The binder covers a surface of its target where a helix lies beside several strands and their neighboring loops, mixing hydrophobic side chains with charged ones. The target is NADH dehydrogenase [ubiquinone] 1 alpha subcomplex assembly factor 3 from Rhodobacterales, possibly just one domain of it, and the binder is a nanobody.

Target sequence: MEINEVSFNGQPPVDSYGPGFFRVSNIIHKGALFLTLKGSIDWTGLDDLAAIIENKDDYDVVFIGMGKEISPLPKAISNRLEKAGVPFEVMNSPSACRTYNVLLSEERRVGLAVLPI

Starting nanobody: EVQLVESGGGLVEAGGSLRLSCVASGLTLEILIMAWFRQVPGQEREFVSHILRVGRFTYYADSVKGRFTISRDNAKNAMYLQMNELKPDDTAVYYCAAYVTDPDSPDLRSYYQFWGQGTQVTVSS

The predicted pose of the binder on its target:
Amino acid sequence: MEINEVSFNGQPPVDSYGPGFFRVSNIIHKGALFLTLKGSIDWTGLDDLAAIIENKDDYDVVFIGMGKEISPLPKAISNRLEKAGVPFEVMNSPSACRTYNVLLSEERRVGLAVLPI
Amino acid sequence: EVQLVESGGGLVEAGGSLRLSCVASGLTLEILIMAWFRQVPGQEREFVSHILRVGRFTYYADSVKGRFTISRDNAKNAMYLQMNELKPDDTAVYYCAAYVTDPDSPDLRSYYQFWGQGTQVTVSS
Repeated sequence: MEINEVSFNGQPPVDSYGPGFFRVSNIIHKGALFLTLKGSIDWTGLDDLAAIIENKDDYDVVFIGMGKEISPLPKAISNRLEKAGVPFEVMNSPSACRTYNVLLSEERRVGLAVLPI
Repeated sequence: EVQLVESGGGLVEAGGSLRLSCVASGLTLEILIMAWFRQVPGQEREFVSHILRVGRFTYYADSVKGRFTISRDNAKNAMYLQMNELKPDDTAVYYCAAYVTDPDSPDLRSYYQFWGQGTQVTVSS
């Protein structure tokens, strides 16, 4: 088992990313990516808040990656997530992936919802 | 470059309290995670607590949960560890650590990049 890429309870780290994709468990995921303790969950991006809300009990915080550059969540989206009690932090997608990997390696209950760069 | 300086360690009787501080300087990148670790000589470094940029997201090792409280003052670039109900087993060198954003780094396998020099906490029975 590789320490820097440890999978805990079947939850994988992000292996790499590039324009339009993320690599997880050596599989390329095109487009947006949503990871929880259930693994990769079908997610089209921020137009699908239901997936994030329905899985909120699987994490103590979900990191929301807004793409290549730091960008705020649209207010309507952040309001809906806050009203639903979703614990989230917003950052650019590279930072979200790195933060997710570090906390996952420390066995934290974390989710990752990232838009591609 | 980021530099971390701990303070607040010392000698305290069992059942007592101490408050550790960690001040970061040289910030050209945003600190996403600040953490406390501790180490007894001859043993592996042990996670104590961490706090995310949004200060409500905290986590504690089981051995300190309920006795220690981590907090963060982003205006002062400081992190604190309030240690109550101290036990002899809490005796260790306490280290501050930081994980910062690095938008130019491709490496997703990095860990806390910056560490302080440590502050000694000694709890007498």

All structures and binding changes here come from computation, with nothing measured in the lab. Residues are numbered sequentially along each chain, without an antibody numbering scheme. Each variant mutates the parent sequence, the best design so far, and replaces it only if predicted to bind better.

## V54K

Problem: In CDR2, V54 rests against the target's E89 and hydrogen-bonds to it through the backbone. I'm tempted to drop V54K from the panel. Would that mean missing a better binder?

Solution: No, it is predicted to bind about the same. The lysine only grazes E89, and the binder's Y112 loses contact with the target's E106. An opposite charge nearby does not guarantee a salt bridge.

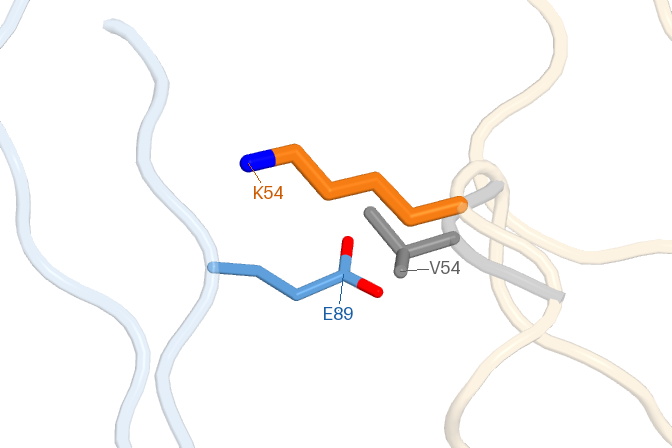
V54K beside E89, with the old side chain gray, the new one orange and the target's residues blue. The close-ups each come from a single predicted structure, whose polar contacts are dashed; the discussion ignores those that don't recur across predictions.

## L52K

Problem: L52, in CDR2, lies against the target's F63 and L103. What's the predicted effect of L52K on binding?

Solution: Negative. The variant has no reliable modelled placement. A hydrophobic patch probably offers too little to repay stripping water from a charged amine.

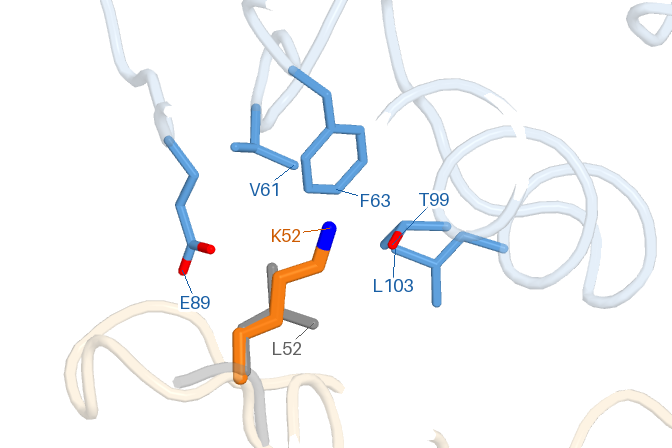
L52K laid onto the parent's pose, with the target's V61, F63, E89, T99 and L103.

## P106Q

Problem: P106, in CDR3, brushes the target's R98. Should I expect P106Q to leave binding intact, or change it?

Solution: Expect it to stay intact. Glutamine lightly touches the target's Y17 and R98, and the binder's S105 gains a backbone hydrogen bond to Y17. This peripheral position seems to accommodate a flexible polar residue.

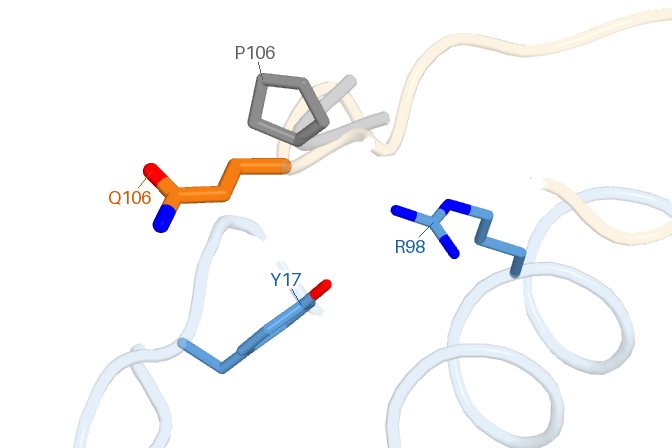
P106Q with the target's Y17 and R98.

## D102T

Problem: D102, in CDR3, makes a backbone hydrogen bond to the target's R98. Would D102T likely compromise the binder's hold?

Solution: Yes, the predicted hold weakens, and the binding position becomes uncertain. Threonine has the same backbone atoms, so aspartate may matter for shaping the loop or for its negative charge near R98.

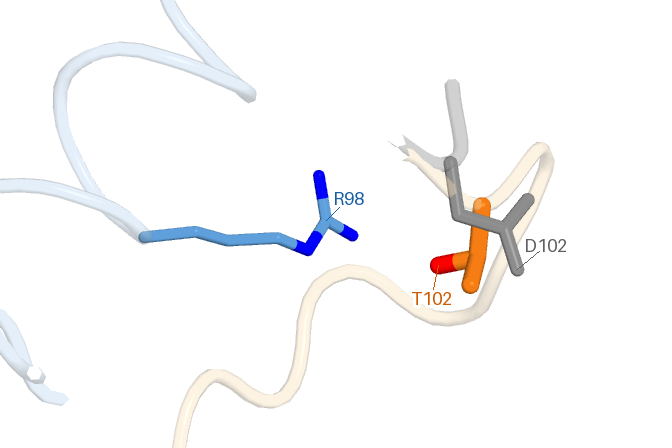
D102T with the target's R98.

## Y111S

Problem: Y111, in CDR3, leans on V102 of the target's helix. Would skipping Y111S mean missing a better binder?

Solution: No, predicted binding is about the same. Serine hardly reaches V102, suggesting that the ring's contact contributes little in this parent sequence.

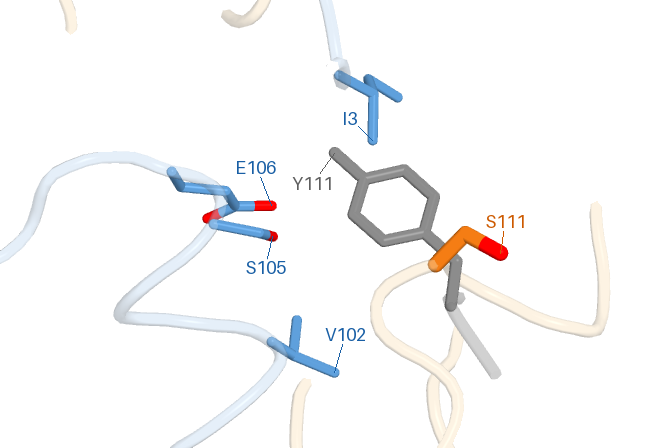
Y111S with the target's I3, V102, S105 and E106.

## P106L

Problem: The binder's P106 has only its glancing contact with the target's R98. How is P106L predicted to affect binding?

Solution: Negatively. No convincing arrangement of the complex emerges. Since glutamine is tolerated, losing proline is unlikely to be the whole cause; a branched hydrophobic residue may suit this edge poorly.

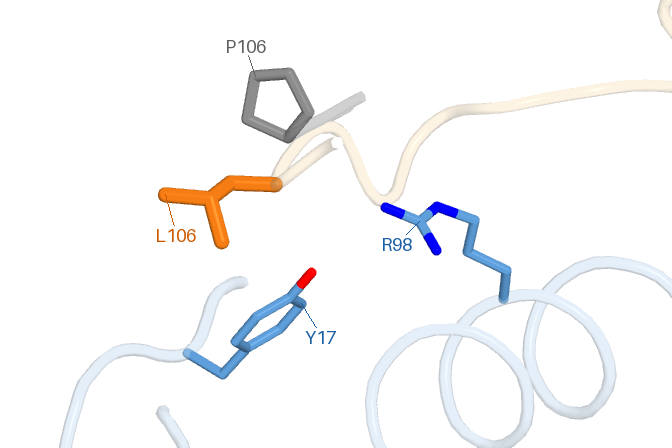
P106L with the target's Y17 and R98.

## F57Y

Problem: F57, in CDR2, sits against the target's V61, P87, F88 and E89. Should I expect F57Y to preserve binding, or change it?

Solution: Expect a change for the better, and F57Y enters the parent sequence. The ring now contacts the target's V61 and L103, while the binder's R53 loses its salt bridge to E89. The hydroxyl may favor a ring position that covers the hydrophobic patch better.

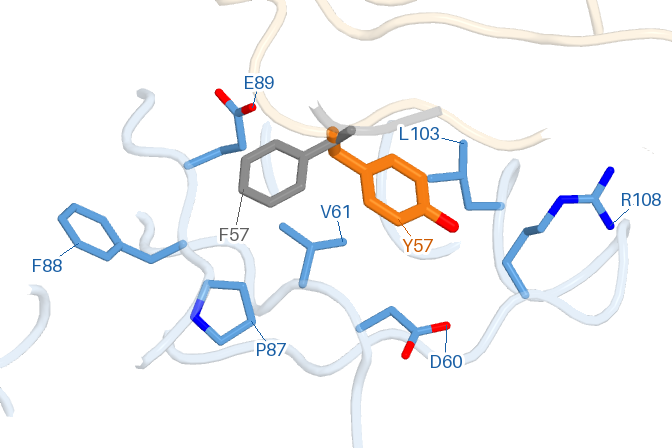
F57Y with the target's V61, P87, F88, E89 and L103.

## Y57W

Problem: The binder's Y57 now covers the target's V61 and L103. Would Y57W likely loosen its hold?

Solution: Unlikely; the predicted hold stays about the same. Tryptophan keeps V61, and contacts and hydrogen-bonds to E89. The binder's Y59 picks up L103, but its F47 and H50 lose the target's R108. These gains and losses plausibly cancel.

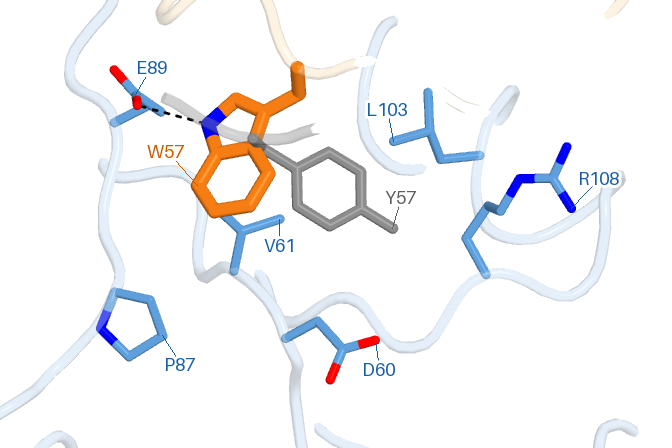
Y57W with the target's V61, E89, L103 and R108.

## V54G

Problem: The binder's V54 still rests on the target's E89. If I drop V54G from the panel, do I miss a better binder?

Solution: No, drop it; predicted binding declines, and the pose is unresolved. Lysine was tolerated with little contact, so glycine may hurt mainly by making CDR2 too flexible.

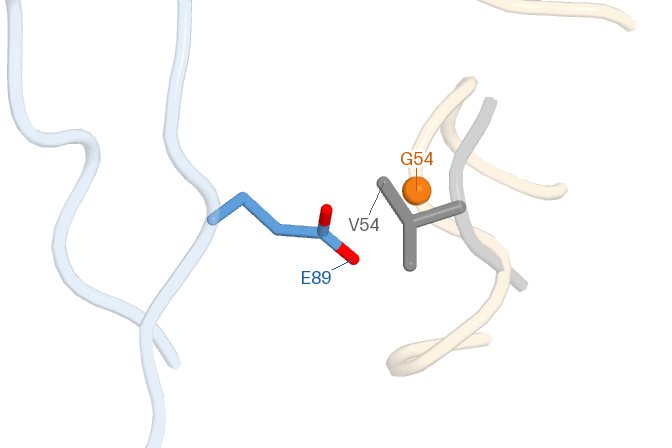
V54G with the target's E89.

## Y112Q

Problem: Y112, in CDR3, only skims the target's E106 in the current parent sequence. What's the predicted effect of Y112Q?

Solution: Positive, and strongly so. Y112Q joins the parent sequence, although glutamine makes no lasting contact with the target. Elsewhere, the binder's Y99 gains a hydrogen bond to E106, its R56 gains a backbone hydrogen bond to E89, and its Y57 settles against E89. Contacts from the binder's L32, F47 and V54 to the target's S95, R108 and E89, respectively, disappear. The benefit looks indirect: removing a bulky ring may let the loops seat better.

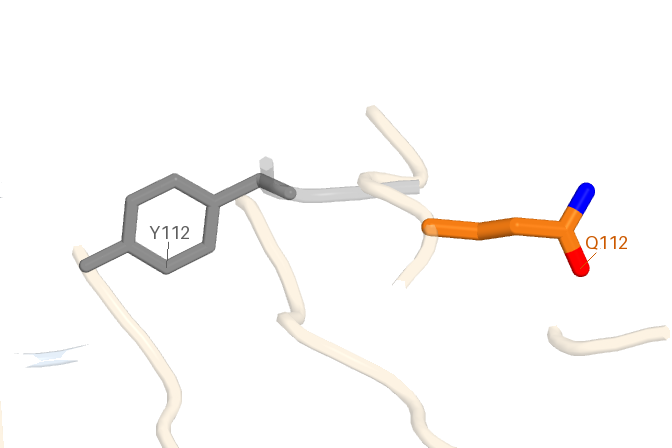
Y112Q with the old binder laid onto the new pose and no target residue close enough to draw.

## L108V

Problem: L108, in CDR3, nestles among the target's V14, D15, S16, Y17, C97 and R98, with backbone hydrogen bonds to D15 and N101. Should I expect L108V to leave binding intact, or alter it?

Solution: Expect it to stay intact. Valine retains S16, Y17, R98 and the N101 bond. The binder's T101 and D102 gain hydrogen bonds to R98, and its F47 regains the target's R108, perhaps offsetting valine's shorter reach.

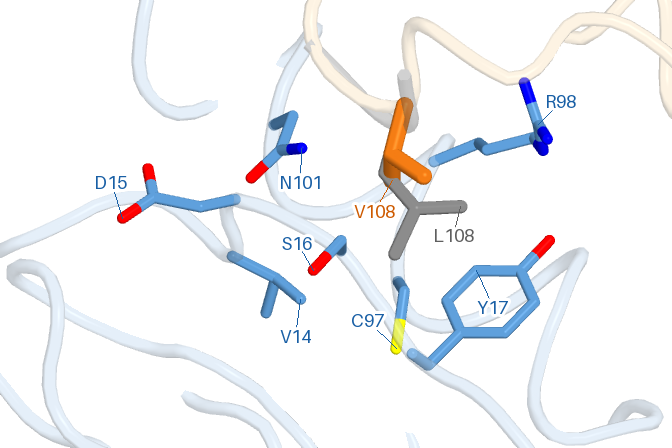
L108V with the target's V14, D15, S16, Y17, C97, R98 and N101.

## Q113R

Problem: Q113, in CDR3, is in faint contact with the target's E106. Would Q113R likely compromise the hold?

Solution: Unlikely; the modelled hold is much the same. Arginine forms a salt bridge with E106, but such a pair may do little more than replace interactions with water.

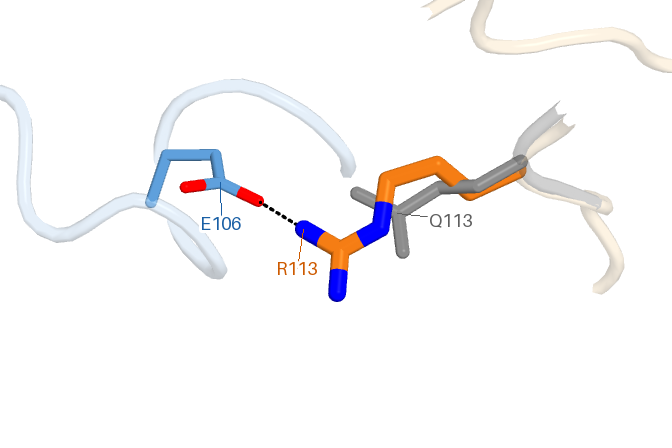
Q113R with the target's E106.

## L32I

Problem: L32, in CDR1, lies against the target's R98. I'm tempted to leave out L32I. Would I be passing over a better binder?

Solution: No, it is expected to bind about equally well. Isoleucine contacts the target's T99 and V102 instead, while the binder's Y57 and L108 lose contact with E89 and C97, respectively. Either hydrophobic shape seems to suit the helix.

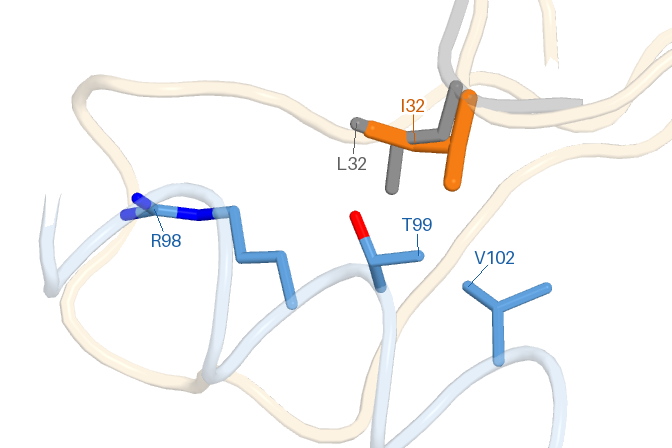
L32I with the target's R98, T99 and V102.

## G55A

Problem: G55, in CDR2, just reaches the target's E89. What's the predicted effect of G55A?

Solution: Negative. Alanine presses against E89, but the binder's L52 shifts from E89 to the target's T99 and L103. The binder's Y57 loses contact with E89, and its Y111 loses a hydrogen bond to the target's S105. Even a methyl group may disturb a loop shape that glycine allows.

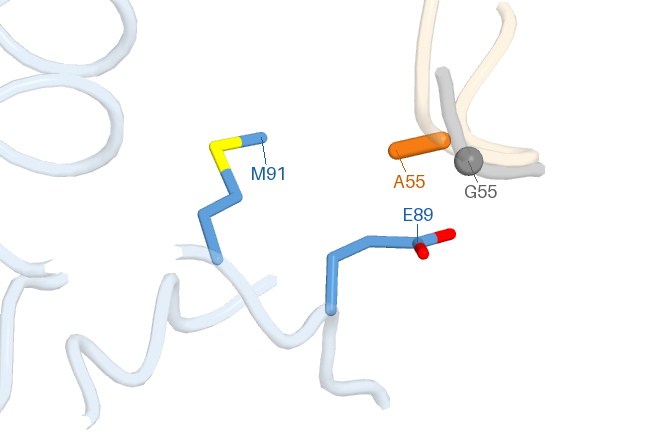
G55A with the target's E89 and M91.

## Y59R

Problem: Y59, in CDR2, rests against the target's R108. Should I expect Y59R to maintain binding, or change it?

Solution: Expect a large change for the worse. Arginine still contacts R108, bringing two positive charges together. Repulsion probably outweighs the new contacts that the binder's Y111 makes with the target's V6 and E106.

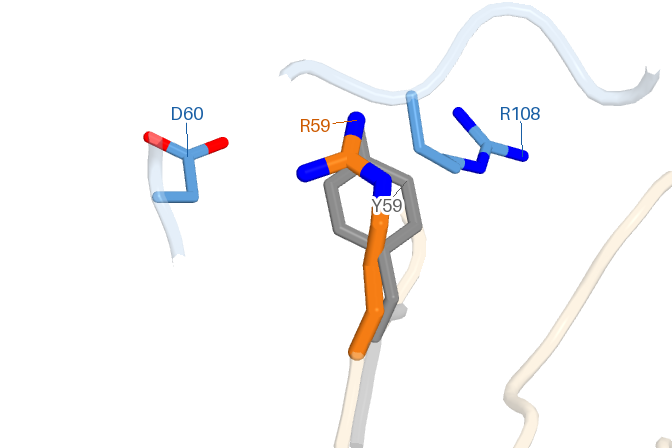
Y59R with the target's D60 and R108.

## G55R

Problem: The binder's G55 sits at the fringe of the target's E89. Would G55R likely weaken the hold?

Solution: Yes, the predicted hold is far weaker. Arginine finds no consistent partner on the target, despite its complementary charge. Together with the alanine variant, this suggests that the loop needs glycine's small size or backbone freedom.

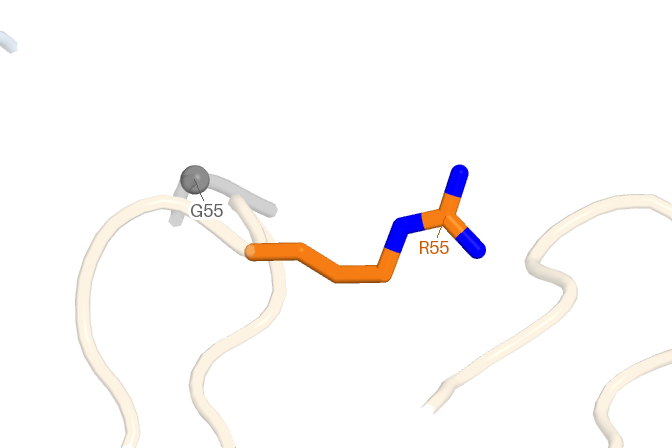
G55R with the old binder laid onto the new pose and no target residue near enough to draw.

## Y57N

Problem: The binder's Y57 contacts the target's V61, E89 and L103, with a backbone hydrogen bond to E89. Would dropping Y57N mean missing a better binder?

Solution: No, drop it; predicted binding declines. Asparagine keeps both interactions with E89 but loses V61 and L103, and the binder's F47 regains the target's R108. All three aromatic residues reach V61, so covering this hydrophobic surface probably matters.

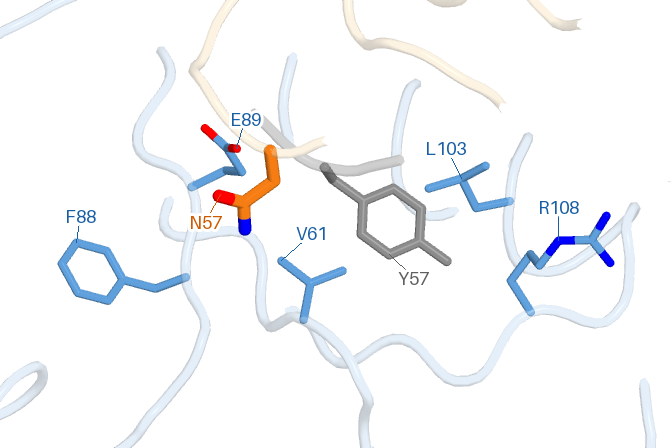
Y57N with the target's V61, F88, E89, L103 and R108.

## What the target wants

The best design carries F57Y and Y112Q. It is predicted to bind far better than the starting nanobody, with a confidently modelled interface.

Final nanobody: EVQLVESGGGLVEAGGSLRLSCVASGLTLEILIMAWFRQVPGQEREFVSHILRVGRYTYYADSVKGRFTISRDNAKNAMYLQMNELKPDDTAVYYCAAYVTDPDSPDLRSYQQFWGQGTQVTVSS

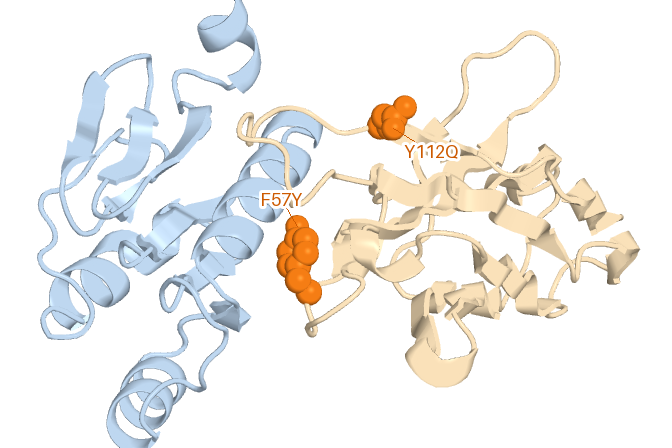
The final complex, with the target pale blue, the binder pale orange and the side chains that differ from the start as orange spheres.

On the target's strands, the predictions favor hydrophobic cover: leucine at binder position 52 against F63, and tyrosine or tryptophan at 57 against V61, with CDR2 backbone hydrogen bonds to E89. They also favor glycine at 55, a side chain at 54, and tyrosine at 59 beside the target's R108.

Along the target's helix, the modelled interface rests on CDR3. Its backbone hydrogen-bonds to R98 and N101, its Y99 bonds to E106, and leucine or valine at binder position 108 fits beside the target's S16 and Y17. The predictions favor keeping aspartate at binder position 102, proline or glutamine at 106, and glutamine over tyrosine at 112. Binder positions 32, 111 and 113 tolerate the substitutions tried.

The predictions argue against putting a charge on the hydrophobic patch, facing the target's R108 with another arginine, or shrinking the ring at binder position 57 to a small polar group. Positive residues added near the target's glutamates bring no predicted gain.